# Substitutions in a minibinder against an ACT domain-containing protein

The target was an ACT domain-containing protein from Actinomycetes.

Target sequence: MADPTDLQPRLDETPLAVARYPAGWWPPATVTDFAALVVADDETTVILAEERLDELPTPAAAERGWRRITFPGPLPWEVVGFLADVAGRLAAARVPFTSMSGFTTDHVLVRAAQSETALAVLRGEPAPAMRPDVTNP

Starting minibinder: GLEDFDAYIMSVLKNFKPSSAYLMKDKGKYVIQVNLSKDKFKELLAKIKAAAEKNGYKVEVKKVGDIYFVEITKK

In silico complex, binder last:
């Protein structure tokens, strides 16, 4: 089974927003620049560059300030425990996340403020040093 | 042209009216999972493959149980 730290996950440069739309809603066909689209009976979710959120119809709810971390593949479909390992590492670092699945890749979304810490943890590297605010006594 | 390929894929998917769909995009890959009957999926896949061939993309399909997963990447 692939160790998450051996896959060299990458931090996507684009800040993302998660937006909710009514059930069964589809974006216009010309809206193709998104990270993910989930069309379901209960709701439609669009995940896209946060700078482009205002170009869409007003969503029912939206959360800005997300970043995507991608584990490149291929992960065999038979692999067991990979996401549990990722979740355990992020939990130990107290980093909340959600996940998305690719064909042979996995992705997580984390809050922007914790993205560098999350990446370091998932690469098996030391987290960025905490910088106390000592310049403004 | 190639810039119209993404719009075509979205249009085709929407026109098949699946009860649910998952689409993800990552660095030139397009990952699709749709809830359609076997016959409707075969029709959808034929359209995707034809457009992919015309535009220089390859298509991979995997079936796990009753679920179809489609990956579209540039050649």

All structures and effects on binding were predicted by computation, and none was measured in an experiment.

Round 1. The substitution K27->N, in a binder loop, was predicted to leave binding essentially unchanged. Neither lysine nor asparagine held a steady contact with the target, so there was apparently little to lose or gain. The starting design remained the incumbent, the best so far and the basis for the next round.

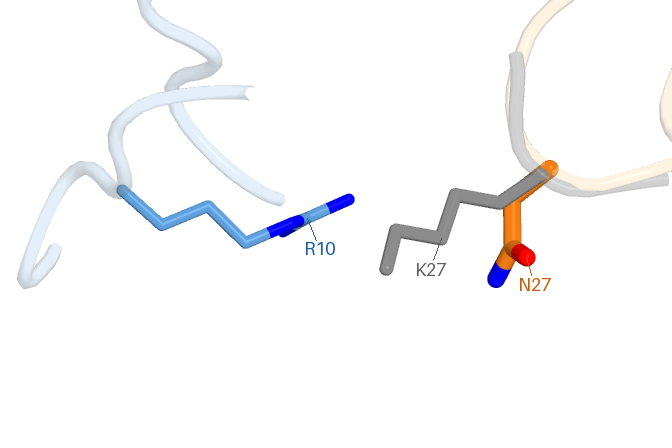
K27->N is shown near target R10, with the old side chain gray, the new one orange and the target's residues blue. The close-ups each come from a single predicted structure, whose polar contacts are dashed; the description keeps to bonds found in a majority of the models.

Round 2. D26->H, on the binder's first strand, was predicted to improve binding. Aspartate had touched only target H107, whereas histidine also lay against target R68 and T70 and formed a hydrogen bond with target D12. The ring probably helped by covering more surface and offering a partner to a carboxylate that aspartate would tend to repel. Binder M24 also reached target M100, while binder F69 lost touch with target W77. This design became the incumbent.

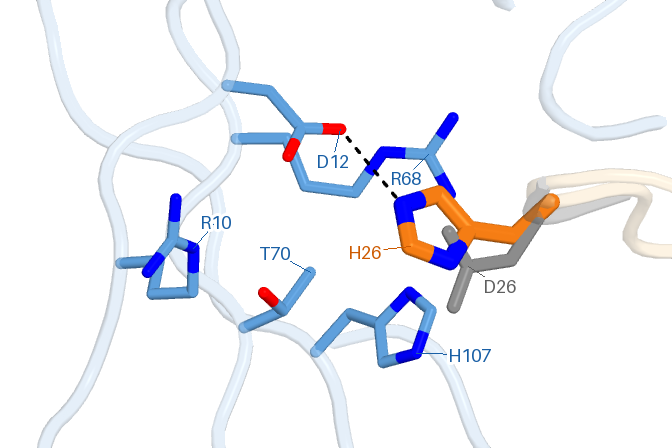
D26->H is shown with target R10, D12, R68, T70 and H107.

Round 3. Together, P18->L, A21->Y and M24->H were predicted to impair binding severely. In the incumbent, loop residue P18 and first-strand A21 rested against target W26, A21 paired its backbone with target V39, and M24 met target M100, S101 and H107. The variant could not be placed reliably on the target, so no contacts were available to explain the loss or single out a cause. All three substitutions were discarded.

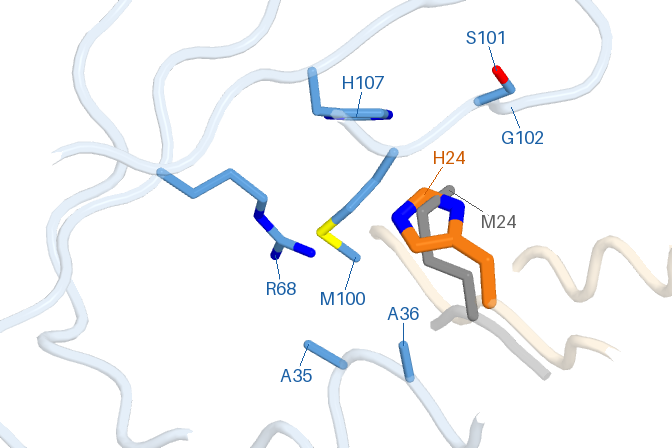
M24->H is shown with target residues including M100, S101 and H107.

Round 4. Predicted binding stayed about level with K14->R, in the binder's first helix. Arginine preserved lysine's contact with target W26 and added a hydrogen bond to the backbone of target P27. Such a bond may gain little if it merely replaces one to water. Lysine was retained.

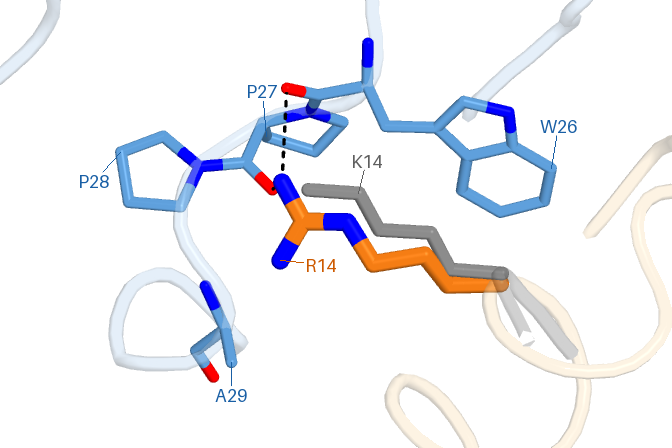
K14->R is shown with target W26, P27, P28 and A29.

Round 5. The combination A21->K, K25->I and E71->D was predicted to impair binding greatly. K21 kept its backbone bond to target V39 and lay against target W26 and V39, while D71, on the fourth strand, still touched target F103. On the first strand, K25 had bonded to the backbone of target T32 and used its own backbone to bond with target A35 and R68. I25 lost these links and paired with target F34 instead. The bonds from binder Y22 to target S101 and binder H26 to target D12 also disappeared, despite some new contacts elsewhere. Disturbed strand pairing was a plausible cause, though no substitution was isolated, and none was kept.

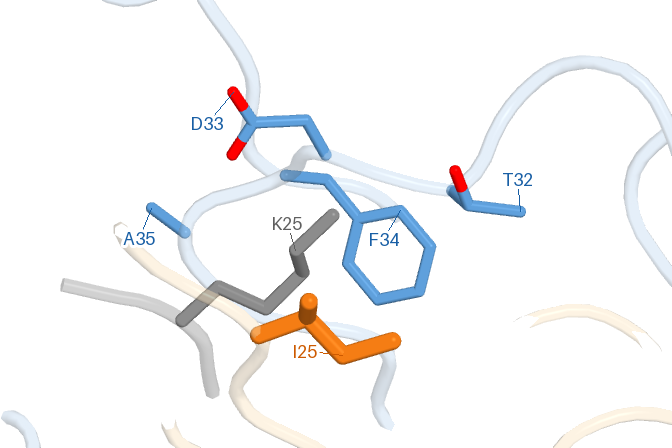
K25->I is shown with target T32, D33, F34 and A35.

Round 6. M24->Y was predicted to impair binding. Methionine had reached target M100, S101 and H107, but tyrosine retained only H107, and binder V31 lost contact with target G102. A flexible chain seemed to fit this site better than a broad, rigid ring. Methionine stayed.

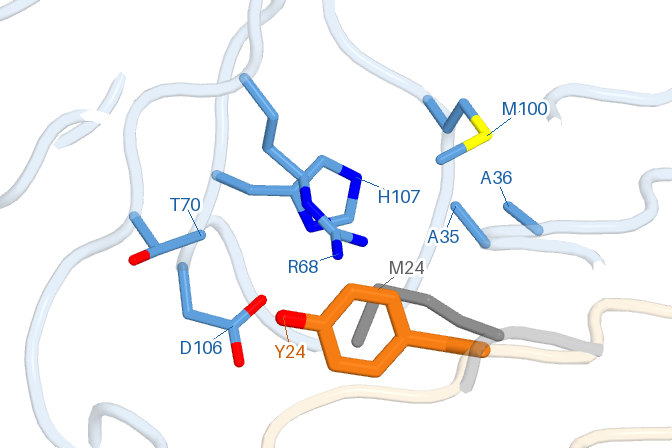
M24->Y is shown with target residues including R68, M100 and H107.

Round 7. E71->T made no appreciable difference to predicted binding. Glutamate had leaned against target F103, while the shorter threonine had no lasting contact. That interaction was probably dispensable, perhaps because other binder residues also covered the ring. The incumbent stood.

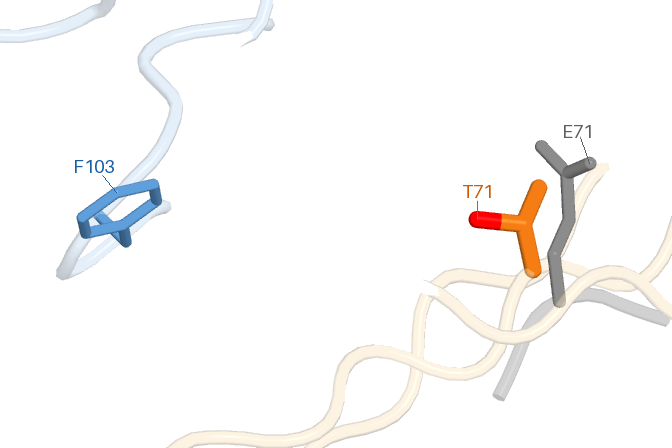
E71->T is shown with target F103.

Round 8. A large impairment of binding was predicted for A21->P. Proline still touched target W26, added side-chain contact with target V39 and retained a backbone hydrogen bond to it. Binder P18 lost W26, and binder M24 gained target A36. These small shifts did not account for the size of the effect. Proline lacks an amide hydrogen and restricts the backbone, so it may have strained a strand that paired directly with the target. It was not carried forward.

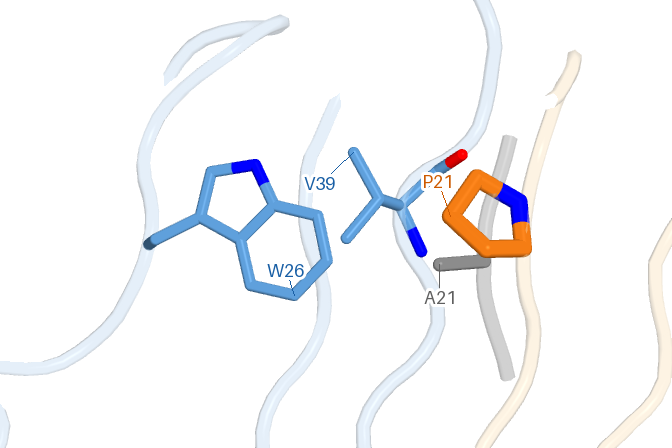
A21->P is shown with target W26 and V39.

Round 9. The set A21->L, K25->Q and K27->E was predicted to improve binding. Leucine kept alanine's backbone pairing and extended its nonpolar contact from target W26 to V39. Glutamine preserved the hydrogen bonds of position 25 and added one to the backbone of target F34. Glutamate formed a salt bridge with target R10, which neither lysine nor neutral asparagine could supply. Elsewhere, binder H26 gained a hydrogen bond to target T70 and binder M10 traded target L37 for T32, while binder D6 and P18 lost their contacts. Each substitution offered a plausible benefit, but their shares could not be separated. All three entered the new incumbent.

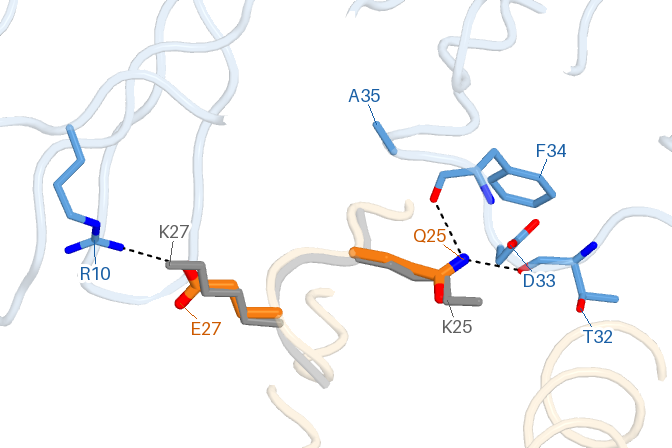
K25->Q and K27->E are shown with target R10, T32, D33, F34 and A35.

Round 10. Applied together, Y22->F, E60->R and K62->E were predicted to impair binding. On the first strand, phenylalanine stayed against target V38 but, lacking the hydroxyl, lost the hydrogen bond to the backbone of target S101. On the third strand, position 60 only grazed the target before and after, and E62 kept target F103 but lost lysine's contact with target W77. Binder M10 and L23 also gave up some contacts. The missing bond or the charge reversal beside aromatic rings could have contributed. The set was dropped.

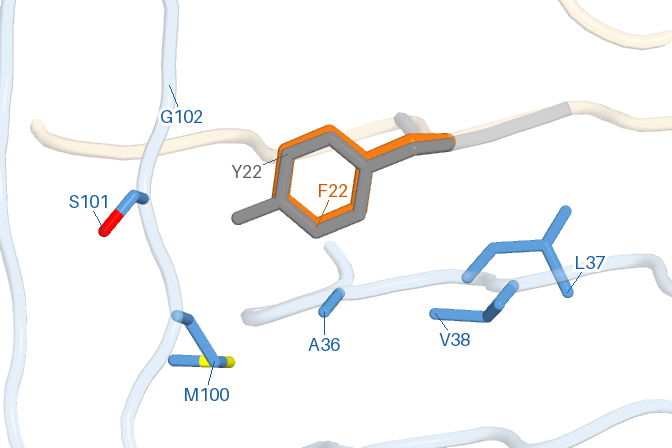
Y22->F is shown with target residues including V38, M100 and S101.

Round 11. L21->H, Q25->S and K62->I were jointly predicted to impair binding sharply. They replaced the leucine against target W26 and V39, the glutamine bonded to the backbone of target T32 and F34, and the lysine against target W77 and F103. No dependable bound arrangement emerged, leaving the cause unresolved, and the incumbent was kept.

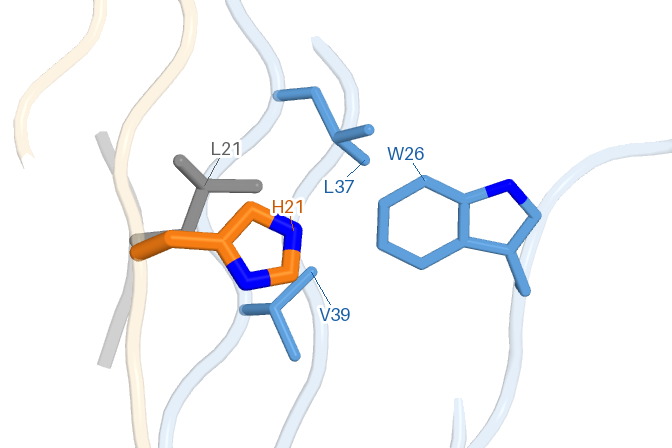
L21->H is shown with target W26, L37 and V39.

Round 12. A7->E, K14->R and Q25->A, taken together, were predicted to impair binding. In the first helix, E7 made fuller contact with target T32, and R14 again bonded to the backbone of target P27. A25 kept its backbone pairing with target A35 but lost the bonds to target T32, F34 and R68. Target W26 gained binder P18 and lost binder M10. Since K14->R alone had been neutral earlier, removing glutamine was the likeliest cause, although E7 could not be excluded. None was adopted.

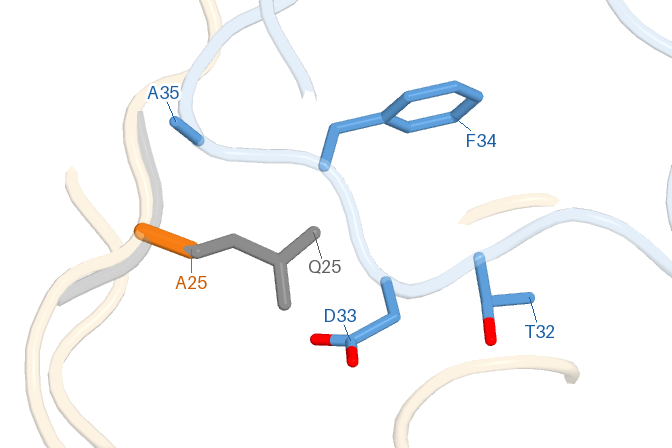
Q25->A is shown with target T32, D33, F34 and A35.

Round 13. With M10->L, in the first helix, predicted binding was much the same. Leucine kept target T32 and F34 but no longer reached target W26 and P27. A shorter hydrophobic side chain seemed sufficient, though the incumbent retained methionine.

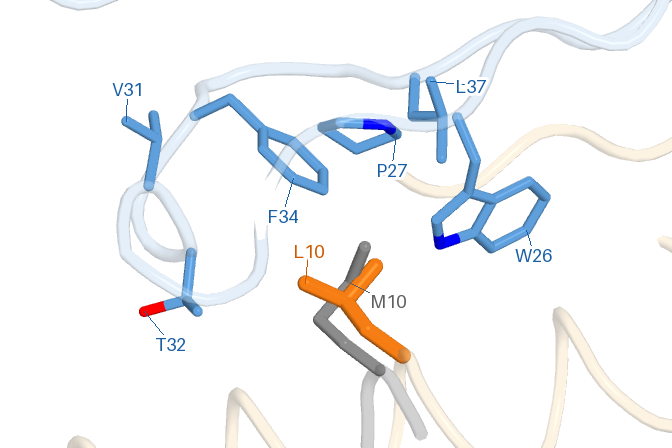
M10->L is shown with target residues including W26, P27, T32 and F34.

Round 14. V64->P, on the third strand, was predicted to be neutral for binding. Valine had only brushed target W77, and proline made no stable contact. Unlike position 21, this site did not pair with the target's backbone, which may explain its tolerance of proline. Valine remained.

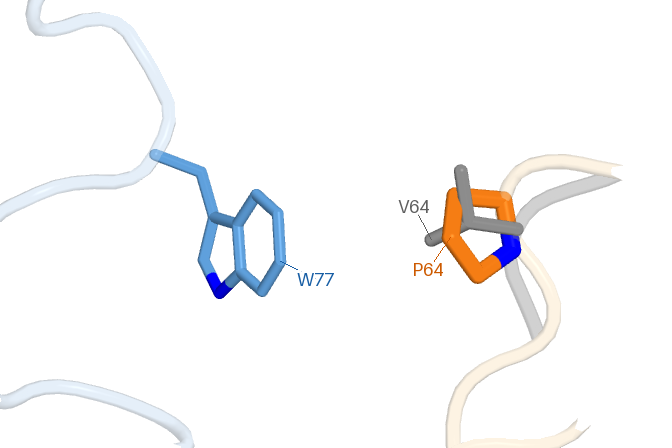
V64->P is shown with target W77.

Round 15. Y22->Q had little effect on predicted binding. Glutamine gave up the contact with target V38 but preserved the hydrogen bond to the backbone of target S101. With round 10, this suggested that the donor mattered more than the ring, although phenylalanine was never tested alone. Tyrosine was kept.

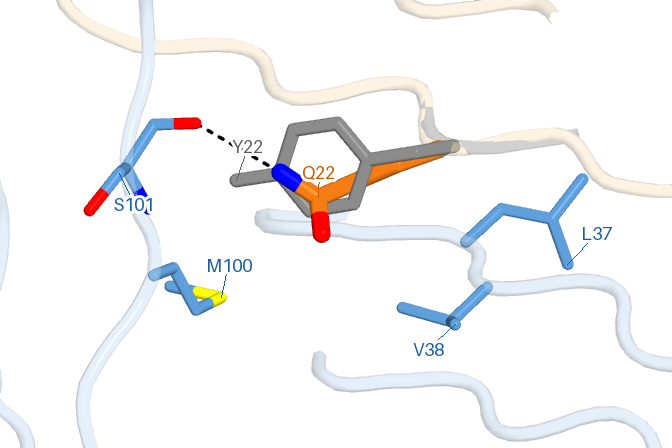
Y22->Q is shown with target L37, V38, M100 and S101.

Round 16. M10->E was predicted to impair binding. Glutamate lost target W26 and P27 and kept T32 and F34, just as leucine had without penalty. The difference therefore probably lay in chemistry, since a carboxylate is costly to strip of water beside a nonpolar ring such as F34. The substitution was rejected.

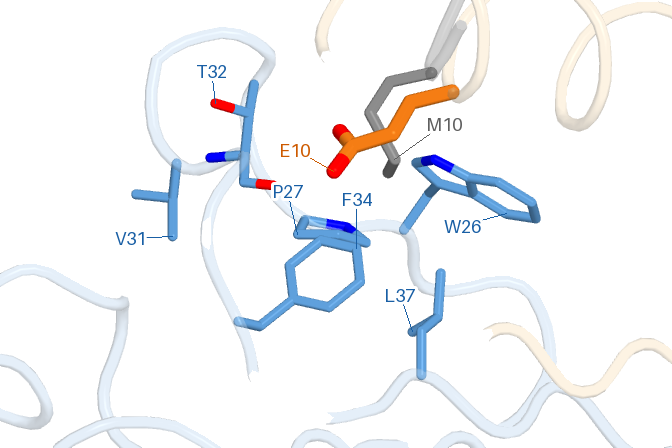
M10->E is shown with target residues including W26, P27, T32 and F34.

The best design overall came from round 9 and carried A21->L, K25->Q, D26->H and K27->E. It was predicted to bind far better than the starting design, with a confidently modelled interface.

Final minibinder: GLEDFDAYIMSVLKNFKPSSLYLMQHEGKYVIQVNLSKDKFKELLAKIKAAAEKNGYKVEVKKVGDIYFVEITKK

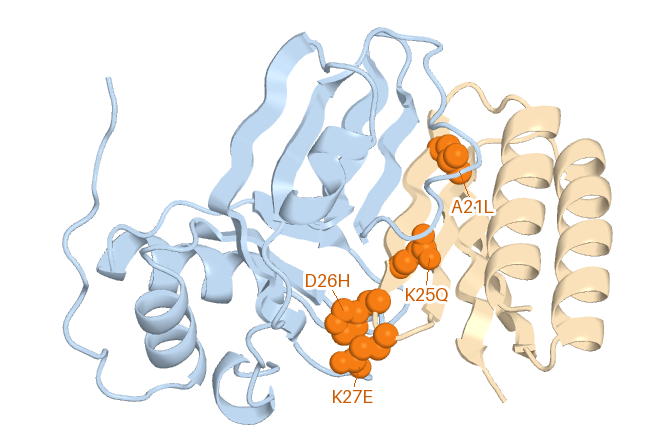
The final complex is shown with the target pale blue, the binder pale orange and the side chains that differ from the start as orange spheres.

For this target, the predictions favored a binder strand whose positions 21, 23 and 25 paired with the backbones of target V39, L37 and A35. Along it, they favored a small or aliphatic side chain at 21, a hydrogen-bond donor at 22 for target S101, and flexible methionine at 24. Position 25 appeared to need a long polar side chain reaching the target backbone around T32. Histidine at 26, facing target D12, R68, T70 and H107, gave the only gain traced to a single substitution, while glutamate at 27 complemented target R10 as part of a favorable set.

Beyond that strand, the models favored a hydrophobic residue at binder position 10 beside target F34. Binder L13 and K14 covered target W26, and binder V31, K62 and F69 met target F103, whereas positions 64 and 71 tolerated losing their contacts. The predictions argued against proline at 21, tyrosine at 24 and glutamate at 10. Less certainly, because these appeared only in combinations, they disfavored aromatic or charged residues at 21, short or nonpolar ones at 25, loss of the donor at 22 and replacement of lysine at 62.